Scientist: The target is an HPF/RaiA family ribosome-associated protein from Sphingobacteriaceae: MKIITLHSPIHIHELFNILQHKLNALFQERRQVDINFTISGHNDVIEISQHDLYDGVLFKLEIVGQELHITRNEHYVDDVNSLTVESILNDLFADVAGKRGTDLVQEG

The starting binder is an antibody Fv: VH: QVQLVQSGAEVKKPGASVKVSCKAFGYTFTSYGIHWVRQAPGQGLEWVGWISGSLGVTNYAQKFQGRVTMTRDTSISTAYMELSRLRSDDTAVYYCARPNPKTEALDIWGQGTMVTVSS VL: DIQMTQSPSSVSASVGDRVTIACRASESVLNGVNWYQQRPGKAPQLLIYAASKLASGVPSRFSGSGSGTDFTLTINSLQPEDFATYYCQQYLGAPMTFGGGTKLEIK

In silico complex, binder last:
């Protein structure tokens, strides 16, 4: 699990909009394969999945207080597509940490 | 039967442009992207670029950036590669190929289109 | 760009021989390597994906191995139709890149 500490509140809706607009296009640009991930939001949790290729949720994002928690599916830590999604998430939210947070904390 | 059928051979002068077509048969065209790979006479395979099926996202090899455009017409299941400001070292067979999302390999190839650039 | 270096550039062999072709990536590509066969005048055809998995319809005399930077294609008991050029290719990221090819010729 990765934790990003925020300077100011970010609503989960903002993260959902970022992912909906950017994740699949960035993934396809990097991987040159026509895979599309499903991004779903329920309450204050965002889930990223691709059920034709993977069992269960690949990544879960949630805001807990002033923290953005990103949890990866440990079953796929060596999968090139899962690693690519993780890299994209890190890139997309590094700017959030730089502008709205001071620290990135990664927990195993 | 899944296949890719390309347009015929082209002879061009330096400075001209060429547009090669790649028509898909036997599958849902927008579910798969198209890669373009070229092969100069007696040489190896060189990736030119790619266009995605679902989103139309493009990515080009750096040496072709600014000279290549990849497009598609989903109403006729056809992908296109246009290469401008042609040089003699652009002489090659140009292949279109379909990536398989499950294997991440180019599993279907077109027959190739010879483009000859000569004075 | 990730460079793929193939060796040898050519090999002469007889029907029934065992041939091993090497491919080295300039940086780790995990298991993200495919192998293609190209017969003269034809488009390439997929042989091996994910370093070691046989594509549909490919005879079991073909095998692939390796991970990281070092990969091999092995052809056991060569058949006449196996005399062709073989290419490795990495697909970890853009741009995908091919090895320089190995031409397998009849001795």

Where do they meet?

Colleague: Mainly along the target's stretch from Asn24 to Asn36, which runs from helix into loop, and also around its Leu53 and Val80. Binder residues carry H: or L: for the heavy or light chain, target residues have no prefix, and numbering is sequential along each chain. Every structure and binding effect here is a computational prediction, not a measurement.

Scientist: Where does the H:p.Pro99Val variant land relative to the starting design?

Colleague: Far above it in the predictions, so it becomes the working design. In CDR-H3, the proline only grazes Gln32, whereas valine rests against Val33. That hydrophobic pairing plausibly outweighs the loss of H:Asn59's hydrogen bond to the Glu29 backbone.

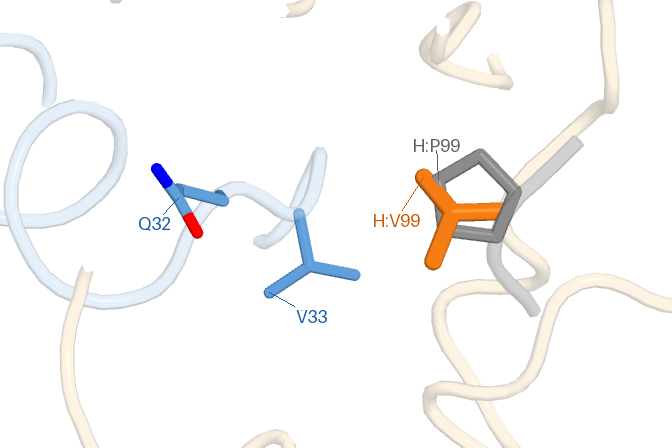
H:p.Pro99Val, with the old side chain gray, the new one orange, and target Gln32 and Val33 blue. These views use one predicted model apiece and draw its polar contacts as dashes; the text goes by what most predictions agree on, which may be fewer bonds.

Scientist: Could H:p.His35Thr give the binder a tighter hold?

Colleague: No, the predicted hold is looser. This CDR-H1 histidine lies against Gln32 and hydrogen-bonds to its backbone. Threonine makes no lasting contact, probably because it is too short, so histidine stays.

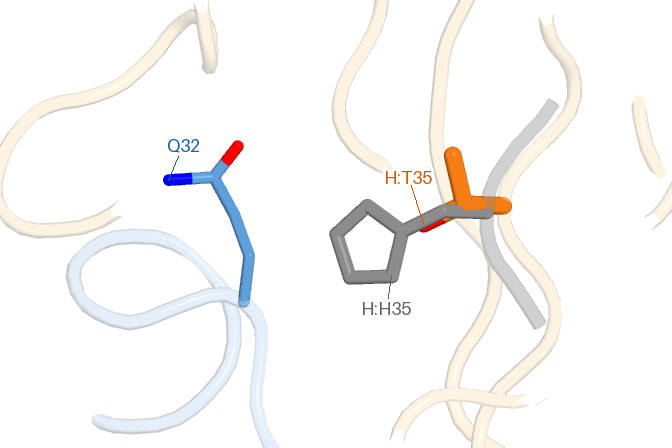
H:p.His35Thr beside target Gln32.

Scientist: Is H:p.Ser54Tyr/L:p.Leu30Val deleterious to binding?

Colleague: Yes, it is predicted to be. In CDR-H2, the serine hydroxyl hydrogen-bonds to Gln28, Asp34 and Asn36. Tyrosine keeps only the backbone bond to Asp34, and neighbouring H:Ser52 and H:Leu55 lose Gln28. The CDR-L1 valine gains contact with Asp78 and Val80, so I suspect the bulky ring, though the edits are not separated.

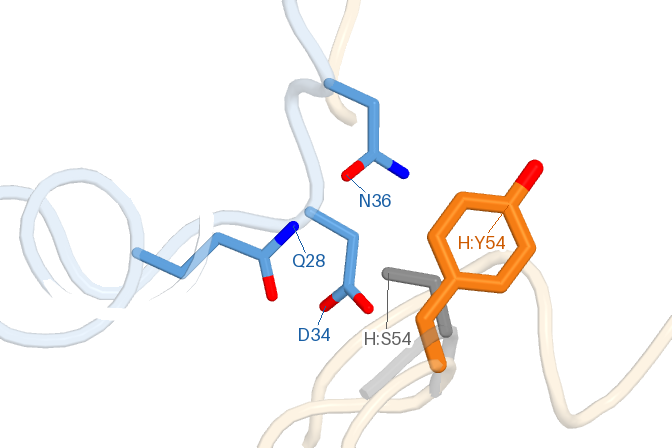
H:p.Ser54Tyr with target Gln28, Asp34 and Asn36.

Scientist: If we introduce H:p.Asn59Tyr, should we expect the binder to improve?

Colleague: No, expect a decline. The CDR-H2 asparagine sits against Glu29. Tyrosine leans on Gln32 instead, and framework H:Trp47 loses its contact there, so the ring may simply displace useful packing.

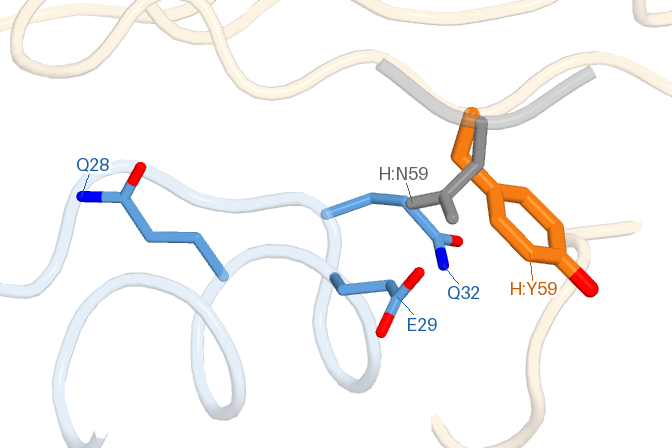
H:p.Asn59Tyr with target Gln28, Glu29 and Gln32.

Scientist: Should I expect H:p.Trp50Leu/L:p.Pro95Gln to leave binding intact, or change it?

Colleague: Expect a large change for the worse. The binder cannot be placed reliably on the target, so the new contacts are unknown. The CDR-H2 tryptophan spans Gln28, Gln32 and Val33, a surface leucine would struggle to cover. The proline only brushes Gln32 but may shape CDR-L3, so either edit could contribute.

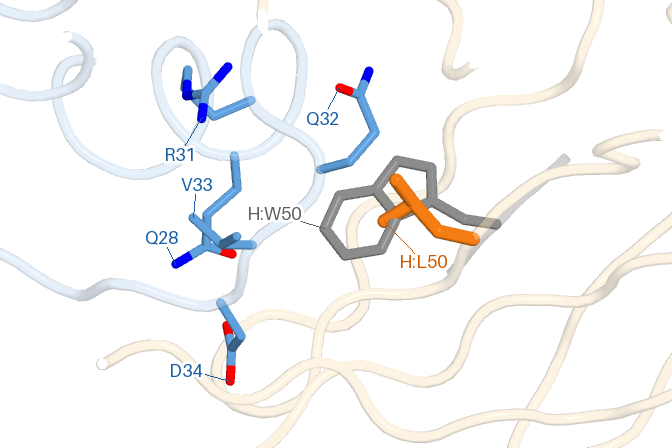
H:p.Trp50Leu with target Gln28, Arg31, Gln32, Val33 and Asp34.

Scientist: Where does H:p.Thr30Val/L:p.Leu92Lys land relative to the working design?

Colleague: Above it, as computed, and both edits carry forward. Either residue at H:30, in CDR-H1, hardly reaches Asp34. In CDR-L3, lysine keeps leucine's backbone hydrogen bond to Arg31 and its packing against Val80. The contacts do not explain the gain.

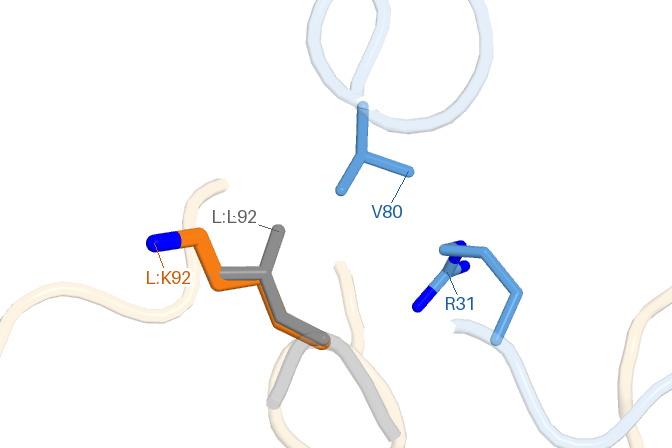
L:p.Leu92Lys with target Arg31 and Val80.

Scientist: Could L:p.Gly32Leu/L:p.Met96Trp tighten the hold?

Colleague: Yes, a tighter hold is predicted, and both join the working design. In CDR-L1, glycine has no stable contact, while leucine reaches Val80, which L:Lys92 gives up. In CDR-L3, methionine bonds to Gln32 through its backbone, whereas tryptophan offers a side-chain hydrogen bond and packing, although H:Trp47 loses Gln32. Both larger side chains may fill the interface better.

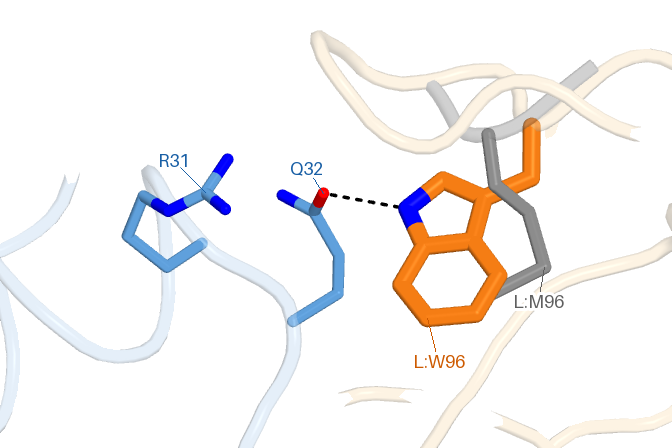
L:p.Met96Trp with target Arg31 and Gln32.

Scientist: Is H:p.Ser31Asp/H:p.Leu55Lys deleterious?

Colleague: Yes, modelled binding suffers. In CDR-H2, lysine still lies along Asn24, Ala25 and Gln28 as leucine does, and H:31 in CDR-H1 still just skims Asp34. H:Asn59 loses Glu29, but the contacts explain little. An acid near Asp34, or a charge replacing leucine against the helix, could be costly.

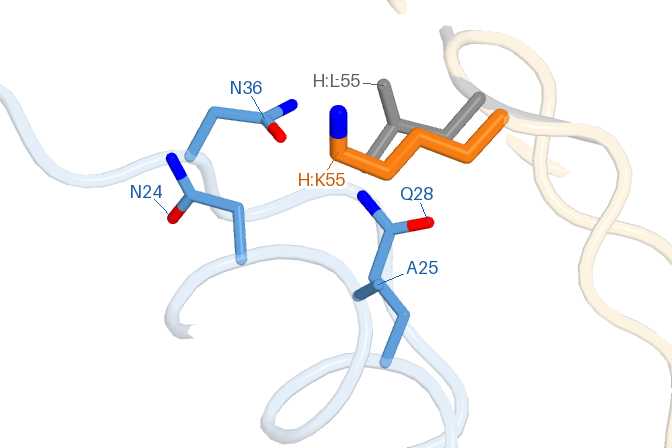
H:p.Leu55Lys with target Asn24, Ala25, Gln28 and Asn36.

Scientist: Should we expect an improvement from H:p.Ser52Glu?

Colleague: No, expect a steep decline. This CDR-H2 serine hydrogen-bonds to Gln28. Glutamate instead presses against Gln28 and Asp34, bringing negative charges together. H:Trp50 loses Gln28, and H:Ser54 loses its bond to Gln28 and its backbone bond to Asp34. Repulsion and crowding probably unsettle the loop.

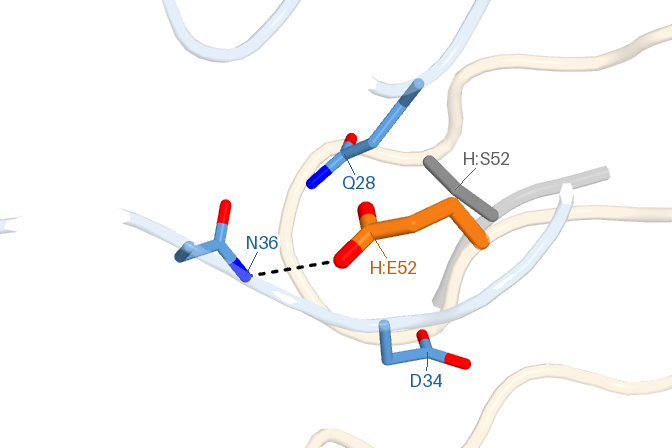
H:p.Ser52Glu with target Gln28, Asp34 and Asn36.

Scientist: Does H:p.Ser54Lys/L:p.Leu32Tyr leave binding intact, or change it?

Colleague: It changes predicted binding for the worse. Lysine forfeits serine's hydrogen bonds and scarcely meets Asp34, despite their opposite charges. Tyrosine keeps the packing against Val80 and adds a bond to its backbone, so losing serine is the likelier cause.

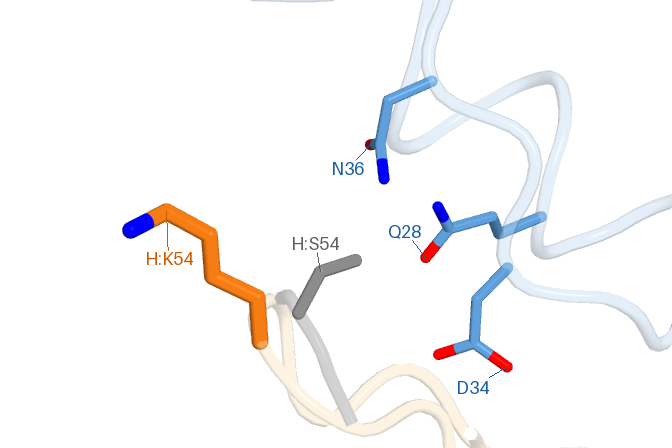
H:p.Ser54Lys with target Gln28, Asp34 and Asn36.

Scientist: Where does H:p.Tyr32Met land?

Colleague: On par in the predictions, so the working design stands. Both side chains at this CDR-H1 position only graze Asp34, which suggests the ring adds little to the interface. H:Asn59 loses Glu29 at no evident cost.

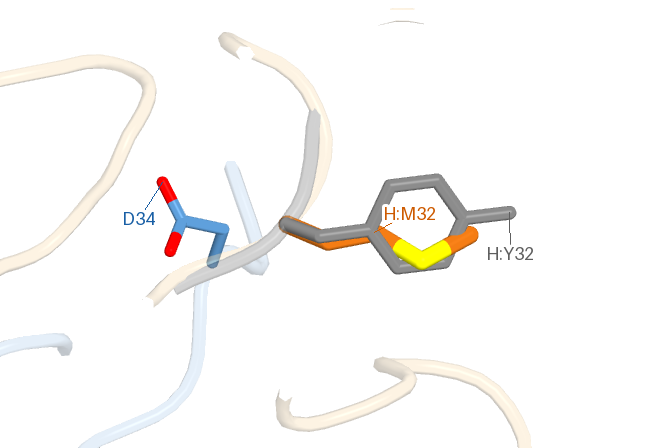
H:p.Tyr32Met beside target Asp34.

Scientist: Could H:p.Ser31Ala/L:p.Lys92Asn give a tighter hold?

Colleague: No, the computed hold stays similar, and neither edit is kept. Alanine, like serine, is at the fringe of Asp34, and asparagine preserves the backbone bond to Arg31. A positive charge at L:92 appears dispensable here.

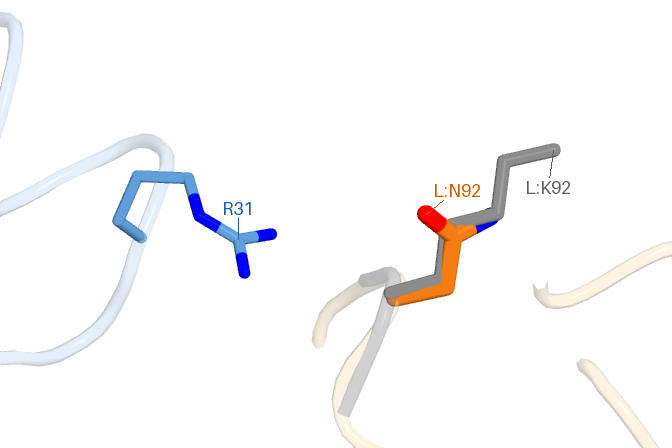
L:p.Lys92Asn beside target Arg31.

Scientist: Is L:p.Tyr91Ile deleterious?

Colleague: No, it is predicted to be neutral, and tyrosine stays. This CDR-L3 position also bonds to Arg31 through its backbone, which presumably lets isoleucine serve equally well. Elsewhere, L:Trp96 gains Val33 and H:Asn59 loses Glu29.

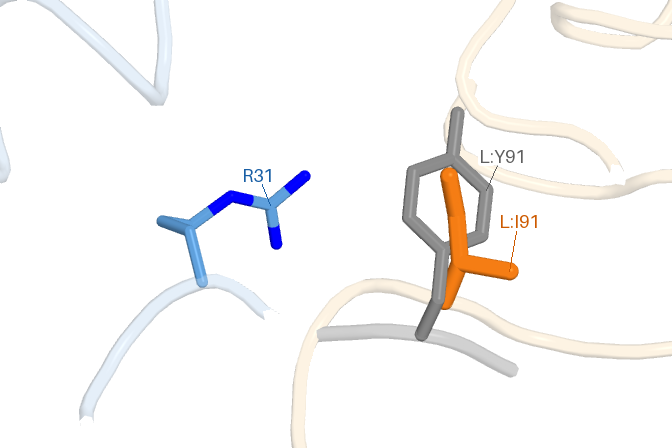
L:p.Tyr91Ile beside target Arg31.

Scientist: If we introduce H:p.Trp50Phe/H:p.Pro101Tyr, should the binder improve?

Colleague: No, expect no meaningful change, so neither is adopted. Phenylalanine retains tryptophan's contacts with Gln32 and Val33 but misses Gln28. In CDR-H3, tyrosine replaces proline's glancing contacts with a hydrogen bond to Asp52. Both edits may be harmless, or a gain may offset a loss.

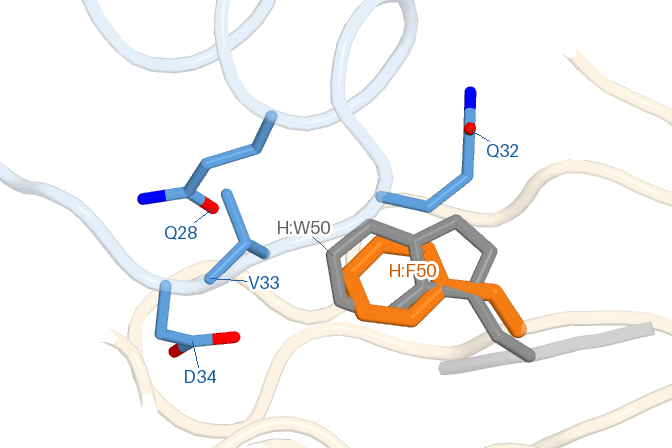
H:p.Trp50Phe with target Gln28, Gln32, Val33 and Asp34.

Scientist: Should I expect H:p.Ser54Lys/H:p.Leu55Lys to leave binding intact?

Colleague: No, expect it to become far worse. Of serine's bonds, only the backbone one to Asp34 survives, and H:Lys55 abandons leucine's patch on Asn24, Ala25 and Gln28. H:Ser52 loses its bond to Gln28, and H:Val57 loses Ala25 and Glu29. Adjacent long, positive side chains seem to pull CDR-H2 away from the helix.

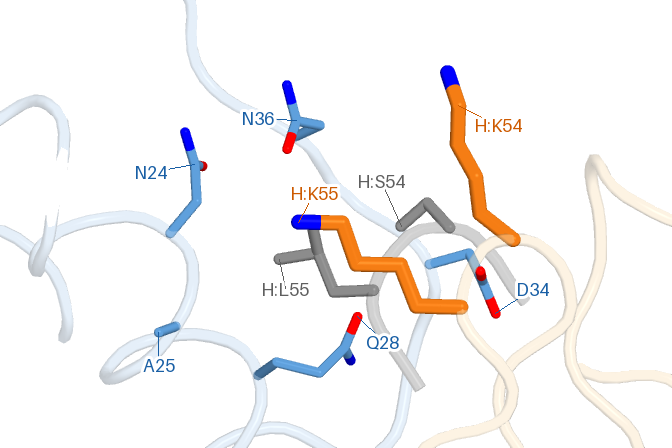
H:p.Ser54Lys/H:p.Leu55Lys with target Asn24, Ala25, Gln28, Asp34 and Asn36.

Scientist: Where does L:p.Tyr91Val/L:p.Trp96Met land relative to the working design?

Colleague: Below it, by prediction. Valine keeps the backbone bond to Arg31, while methionine touches Gln32 without tryptophan's hydrogen bond. Since isoleucine is tolerated at L:91, losing tryptophan is the likelier cause, though valine is not tested alone.

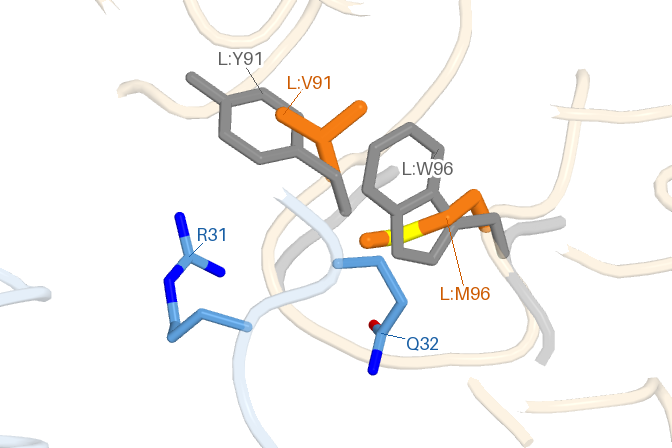
L:p.Tyr91Val/L:p.Trp96Met with target Arg31 and Gln32.

Scientist: Which design is best overall?

Colleague: The one carrying H:p.Thr30Val/H:p.Pro99Val/L:p.Gly32Leu/L:p.Leu92Lys/L:p.Met96Trp. It is predicted to bind far better than the start, with a confidently modelled interface. Its sequence is: VH: QVQLVQSGAEVKKPGASVKVSCKAFGYTFVSYGIHWVRQAPGQGLEWVGWISGSLGVTNYAQKFQGRVTMTRDTSISTAYMELSRLRSDDTAVYYCARVNPKTEALDIWGQGTMVTVSS VL: DIQMTQSPSSVSASVGDRVTIACRASESVLNLVNWYQQRPGKAPQLLIYAASKLASGVPSRFSGSGSGTDFTLTINSLQPEDFATYYCQQYKGAPWTFGGGTKLEIK

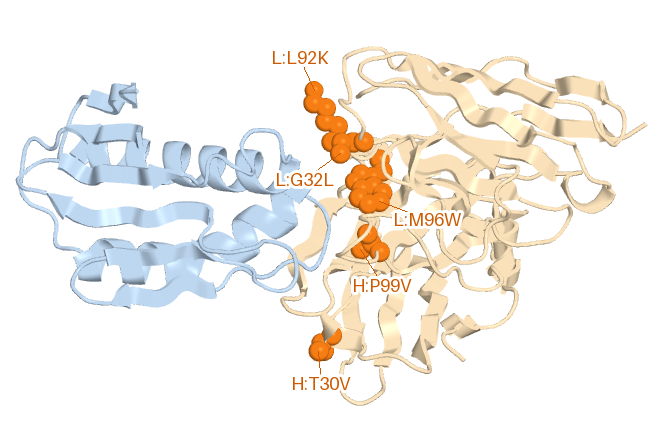
The whole final complex, with the target pale blue, the binder pale orange, and side chains that differ from the start as orange spheres.

Scientist: So what does this target want from a binder?

Colleague: The predictions favor small hydrogen-bonding side chains facing Gln28, Asp34 and Asn36, namely the serines at H:52 and H:54, with nonpolar H:Leu55 and H:Val57 along the helix. Around Gln32 and Val33, they favor histidine at H:35, an aromatic ring at H:50, valine at H:99 and probably tryptophan at L:96. L:Leu32 covers Val80, although its benefit is not isolated. Arg31 takes a salt bridge from H:Glu104 and backbone bonds from L:91 and L:92, whose side chains have some freedom.

They disfavor an acid at H:52 beside Asp34, a short replacement for H:His35 and tyrosine at H:59. On the evidence of paired edits, they also argue against bulky residues at H:54 and lysine at H:55.